The target was the phosphohistidine phosphatase SixA from the Bacteroidota/Chlorobiota group. Its site was a strand near the C-terminus, together with an adjacent helix.

Target sequence: MHLWILRHGEALRPPHVDDADRPLSDVGMRQANAAAVAISKLEVLEEIWTSPLLRARQTSDAFARACTGVPVRVVEELAPGTRPRTIVDLLRTSQTKSVLLVTHEPLSSDLTSFLAAGDGSLHVEFTPCTLALLAFGRDIRKGGGIIRAFLPPEAILHQRITHRS

Starting design, a 91-residue minibinder: GKFTFDLYVNMSNLSKEEREEILRELEEIKKMNLEEMVKNLVKLIKKYRKKGAKIFAEVEMEDVSPEEEEKIRKEFSKVKNVKVKKVKKNN

All structures and binding outcomes here were computational predictions, not measurements.

The binder's first strand paired with the target through backbone hydrogen bonds, from target Ala155 to Ser165. The binder's helices lay over target Leu157, Gln159, Ile161 and His163, while its second strand reached target Lys41. Each candidate added binder mutations to the parent sequence, the best design up to that point.

## Candidate 1

Computed scoring placed methionine 11 to phenylalanine, with asparagine 33 to alanine, below the parent sequence. Binder Met11, in a loop, had rested against target Leu157 and made a backbone hydrogen bond to Ala155. Binder Asn33 had only grazed target His163. The candidate had no reliable pose, leaving the cause unclear.

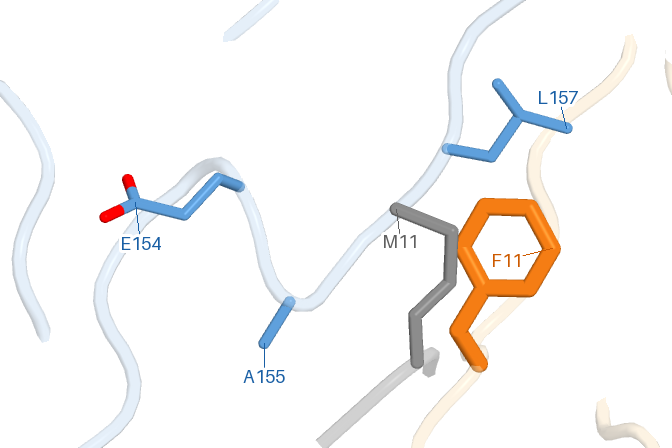
Methionine 11 to phenylalanine by target Glu154, Ala155 and Leu157, with the old side chain gray, the new one orange and target residues blue. In every panel, a dashed line is a polar contact in that particular model; the discussion ignores those that don't recur across predictions.

## Candidate 2

The variant combining asparagine 33 to histidine, phenylalanine 56 to threonine and glutamate 58 to tryptophan was predicted to bind less strongly than the parent sequence. On the binder's second strand, Phe56 had leaned on target Lys41 and Glu58 had formed a salt bridge with it. Removing both the ring and the charge may have been costly, but the new pose was too uncertain to tell.

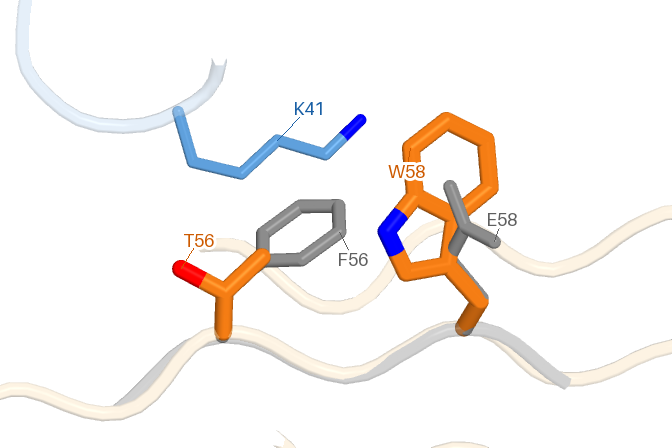
Glutamate 58 to tryptophan and phenylalanine 56 to threonine near target Lys41, with the variant laid onto the earlier design's pose.

## Candidate 3

Leucine 34 to phenylalanine with phenylalanine 56 to leucine was a predicted setback. Binder Leu34, in the second helix, had met target His163, and binder Phe56 had met target Lys41. Again no dependable pose emerged to explain the result.

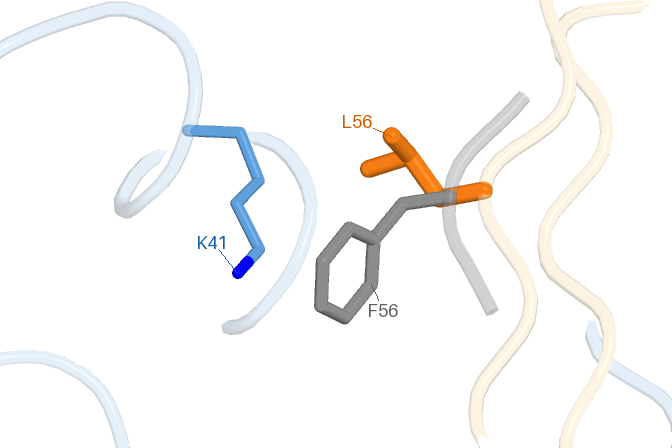
Phenylalanine 56 to leucine beside target Lys41.

## Candidate 4

With lysine 2 to glutamate and leucine 26 to isoleucine, predicted binding came out about equal to that of the parent sequence. Glu2, on the binder's first strand, replaced a like-charge pairing with target Arg164 by a salt bridge. Ile26, in its first helix, kept target Gln159 and added Ile161. These gains did not register, and the parent sequence stayed.

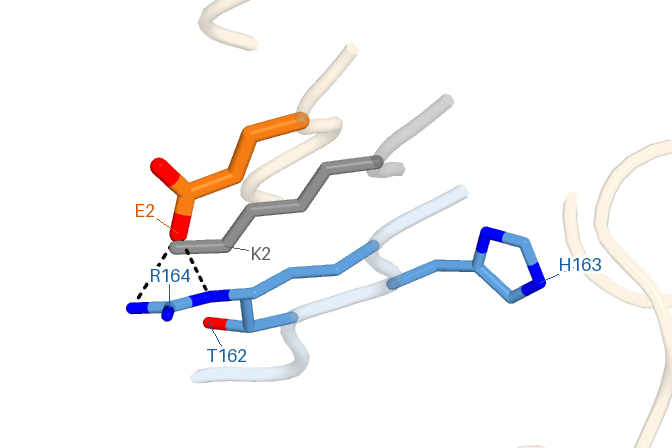
Lysine 2 to glutamate near target Thr162, His163 and Arg164.

## Candidate 5

Modeling suggested that, with asparagine 10 to isoleucine, glutamate 58 to aspartate and valine 64 to phenylalanine, the binder gained a great deal of affinity. Asn10, on the binder's first strand, had only brushed target Leu151 and Ala155, whereas Ile10 nestled against target Ala38, Leu42 and Leu151. Binder Asp58 kept the salt bridge to target Lys41, and Phe64, in a loop, grazed target Ser165.

Binder Phe56 also reached target Leu42, and binder Arg19 engaged target Glu154 and Leu157, though Met11 left Leu157. Covering a hydrophobic patch with isoleucine was a plausible explanation, but no mutation was isolated. This became the parent sequence.

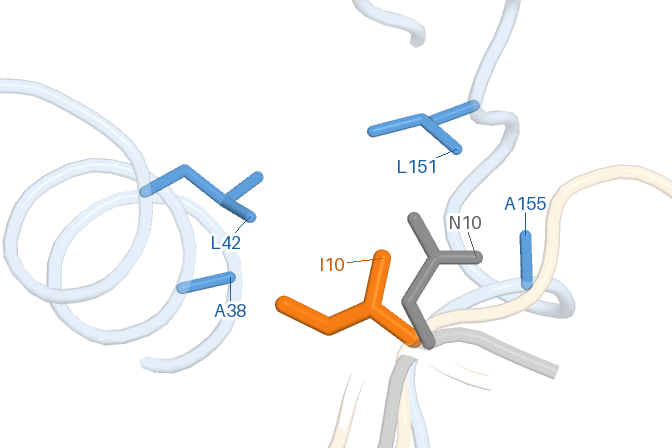
Asparagine 10 to isoleucine among target Ala38, Leu42, Leu151 and Ala155.

## Candidate 6

Computed scoring put threonine 4 to isoleucine, asparagine 33 to serine and arginine 49 to threonine level with the parent sequence. Binder Ile4 lay against target Arg160 as threonine had, Ser33 still skimmed target His163, and position 49 made no lasting contact. Binder Lys2 lost target Thr162. The mutations were not kept.

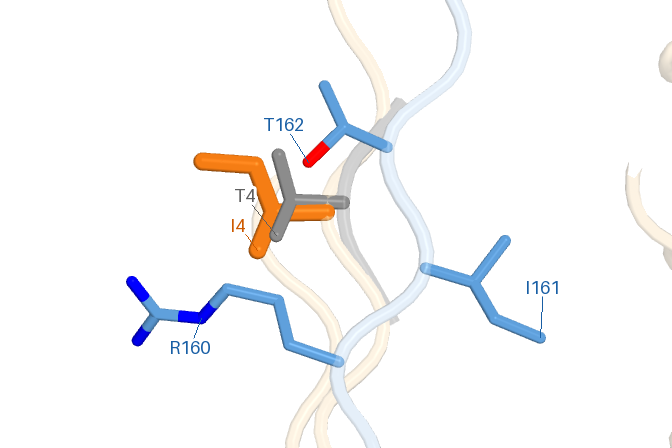
Threonine 4 to isoleucine by target Arg160, Ile161 and Thr162.

## Candidate 7

The variant with isoleucine 22 to leucine and leucine 26 to isoleucine was predicted to bind more strongly than the parent sequence. Both helix positions kept their target partners, Leu157 for position 22 and Gln159 and Ile161 for position 26. Binder Met11 settled against target Ala155 and Leu157, and binder Phe5 against target Ile161. Meanwhile, binder Arg19 loosened from target Glu154 and Leu157, and binder Leu23 from target Gln159. The new side-chain shapes may have adjusted the fit between helix and strand. Both mutations were carried forward.

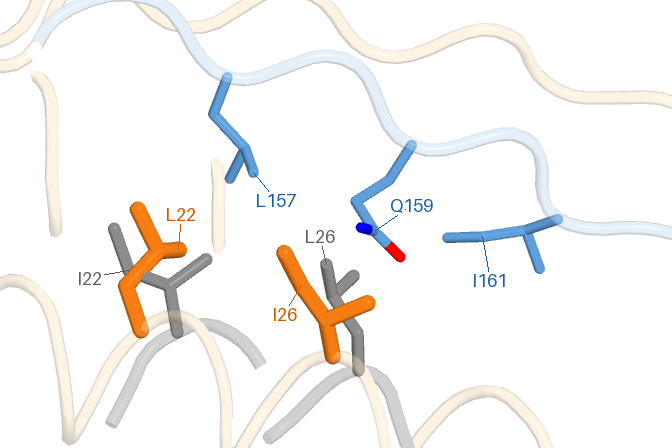
Isoleucine 22 to leucine and leucine 26 to isoleucine by target Leu157, Gln159 and Ile161.

## Candidate 8

Isoleucine 10 to leucine with phenylalanine 56 to histidine was a large predicted setback. Binder Leu10 kept target Leu42 and Leu151 but traded Ala38 for Ile156. The more polar His56 kept target Lys41 and lost Leu42. Either change could have left the target helix less well covered.

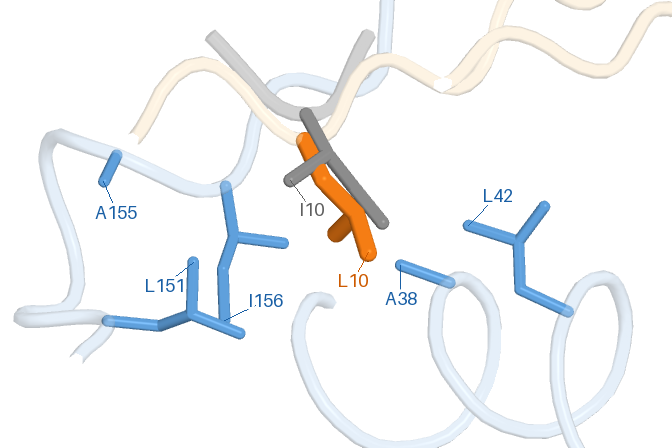
Isoleucine 10 to leucine among target Ala38, Leu42, Leu151, Ala155 and Ile156.

## Candidate 9

With methionine 11 to leucine and arginine 19 to lysine, predicted binding came out far weaker than for the parent sequence. Binder Leu11 kept methionine's contacts with target Ala155 and Leu157, and position 19, in the first helix, remained marginal. However, binder Ile10 lost target Ala38, and binder Lys30 lost a hydrogen bond to target Gln159. A branched residue at 11 may have displaced its neighbor.

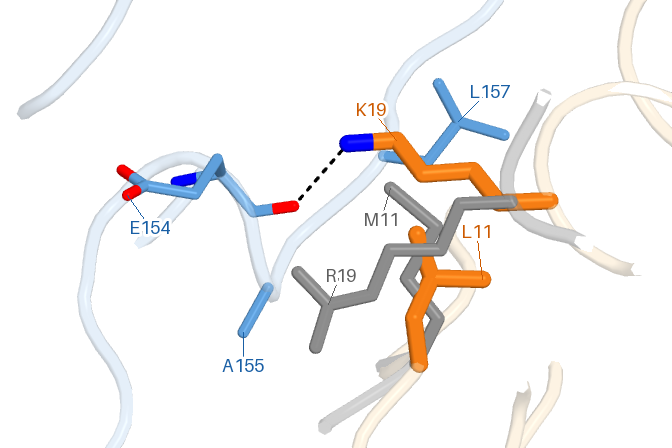
Methionine 11 to leucine and arginine 19 to lysine near target Glu154, Ala155 and Leu157.

## Candidate 10

Modeling suggested that the binder lost affinity with lysine 2 to glutamate and methionine 11 to leucine. Binder Glu2 formed its salt bridge with target Arg164 and Leu11 retained methionine's partners, but Ile10 again lost target Ala38. That repetition cast suspicion on Leu11, although it was never tested alone.

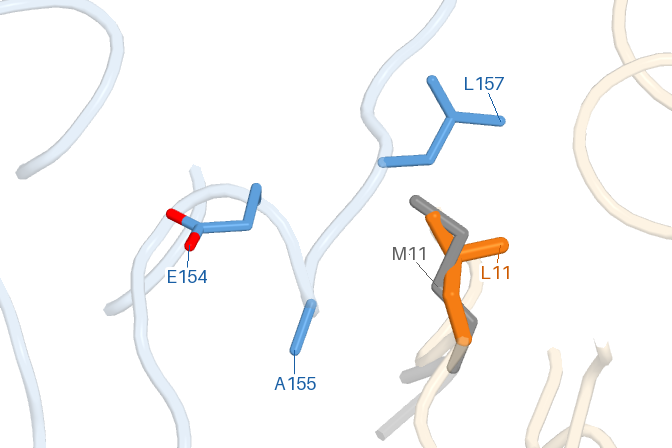
Methionine 11 to leucine by target Glu154, Ala155 and Leu157.

## Candidate 11

Computed scoring placed phenylalanine 5 to glutamate, with phenylalanine 56 to leucine, far below the parent sequence. Glu5, on the binder's first strand, kept the backbone hydrogen bond to target Ile161 but lost the side-chain packing, as might be expected of a charge beside a hydrophobic residue. Binder Leu56 fell short of target Leu42. Binder Phe3 and Ile10 also lost target His163 and Ala38, respectively, suggesting a broader loosening.

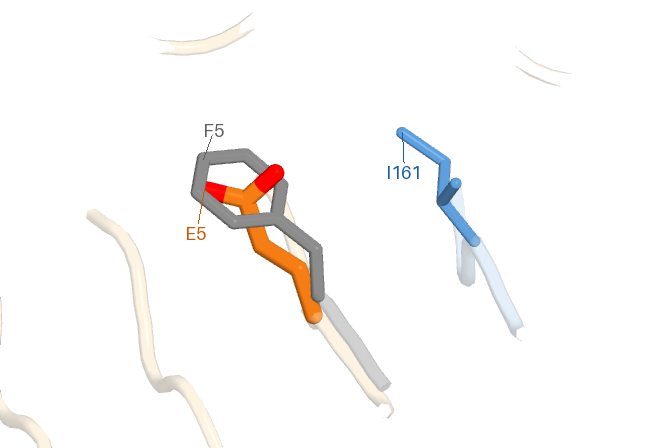
Phenylalanine 5 to glutamate beside target Ile161.

## Candidate 12

The variant with tyrosine 8 to leucine and lysine 83 to glutamate was predicted to bind more strongly than the parent sequence. Leu8, on the binder's first strand, kept tyrosine's contacts with target Val37, Lys41 and His158 and added Ala38. A compact aliphatic side chain may have fitted better between the target's helix and strand. Binder position 83 made no persistent contact with either residue in place, though an indirect charge effect remained possible. Both mutations were carried forward.

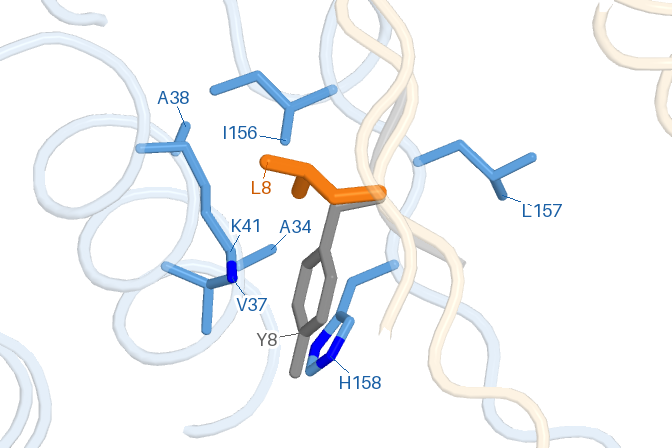
Tyrosine 8 to leucine among target Ala34, Val37, Ala38, Lys41, Ile156, Leu157 and His158.

## Candidate 13

Phenylalanine 3 to serine with arginine 19 to lysine was predicted to be neutral. Binder Ser3 gave up the ring's contact with target His163 but kept the backbone hydrogen bond, suggesting that the ring was dispensable. Binder Lys19 grazed target Glu154 and Ala155 as arginine had. The parent sequence stayed.

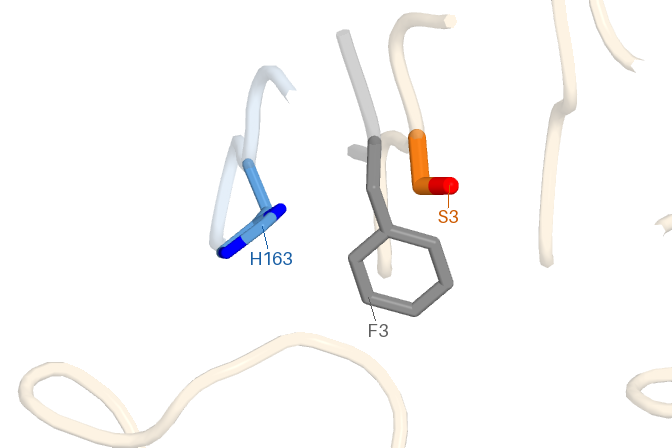
Phenylalanine 3 to serine beside target His163.

## Candidate 14

With lysine 2 to glutamate, methionine 11 to tyrosine and arginine 19 to isoleucine, predicted binding came out far weaker than for the parent sequence. Binder Tyr11 kept methionine's partners and added packing and a hydrogen bond to the backbone at target Glu154. Binder Glu2 made no salt bridge this time, Ile19 hardly met the target, and Lys30 lost its hydrogen bond to target Gln159. These contacts did not explain so large a drop.

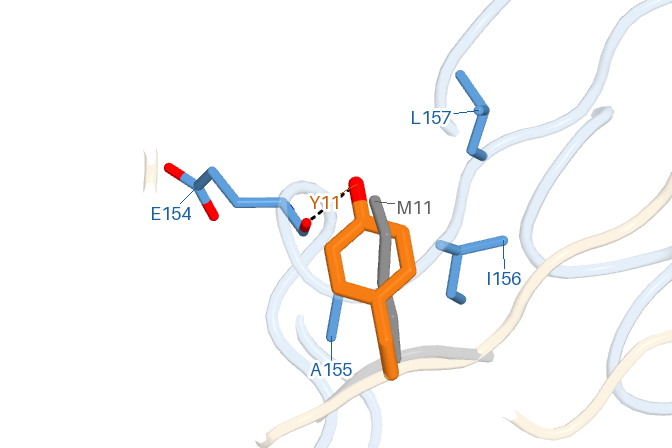
Methionine 11 to tyrosine by target Glu154, Ala155, Ile156 and Leu157.

## Candidate 15

Modeling suggested that the binder lost much affinity with leucine 8 to phenylalanine and arginine 19 to histidine. Binder Phe8 extended its contacts to target Ala34 and Ile156. Binder His19 hydrogen-bonded to the backbone of target Glu154 and lay against Leu157, while Met11 lost its packing against target Ala155 and Leu157. The ring at 8 may have crowded the site, or His19 may have displaced Met11.

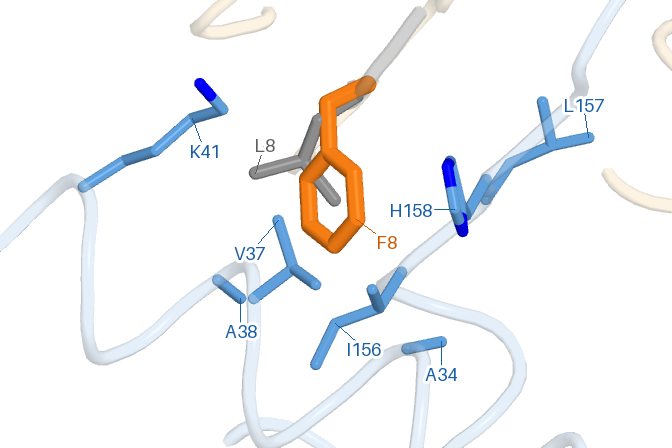
Leucine 8 to phenylalanine among target Ala34, Val37, Ala38, Lys41, Ile156, Leu157 and His158.

## The resulting design

Candidate 12 was the best overall, with a confidently modeled interface and far better predicted binding than the start. It carried the mutations from candidates 5, 7 and 12.

Final sequence: GKFTFDLLVIMSNLSKEEREELLREIEEIKKMNLEEMVKNLVKLIKKYRKKGAKIFADVEMEDFSPEEEEKIRKEFSKVKNVEVKKVKKNN

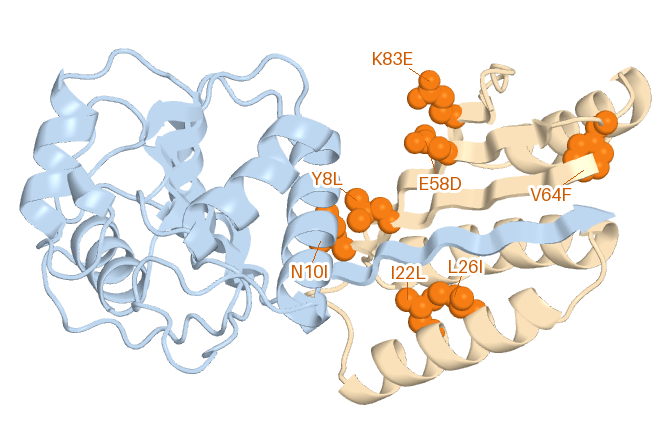
The final complex, with the target pale blue, the binder pale orange and side chains differing from the start as orange spheres.

## What the predictions favored

The predictions favored a strand paired along target Ala155 to Ser165, with hydrophobic side chains on both faces. Toward the target helix, the preferred binder residues were Leu8 against Val37 and Ala38, Ile10 against Ala38, Leu42 and Leu151, and Phe56 against Lys41 and Leu42. On the other face, they were Phe5 against target Ile161, flexible Met11 and Leu22 against target Leu157, and isoleucine at 26. The best design also kept acidic residues at binder positions 6 and 58, opposite target Arg160 and Lys41.

Mutations always came in groups, so individual preferences remained inferences. The predictions argued against replacing binder Met11 or Phe56, or placing a charge at 5, an aromatic ring at 8 or leucine at 10. Positions 2 to 4 appeared tolerant, and added contacts, even a salt bridge to target Arg164, did not reliably improve predicted binding.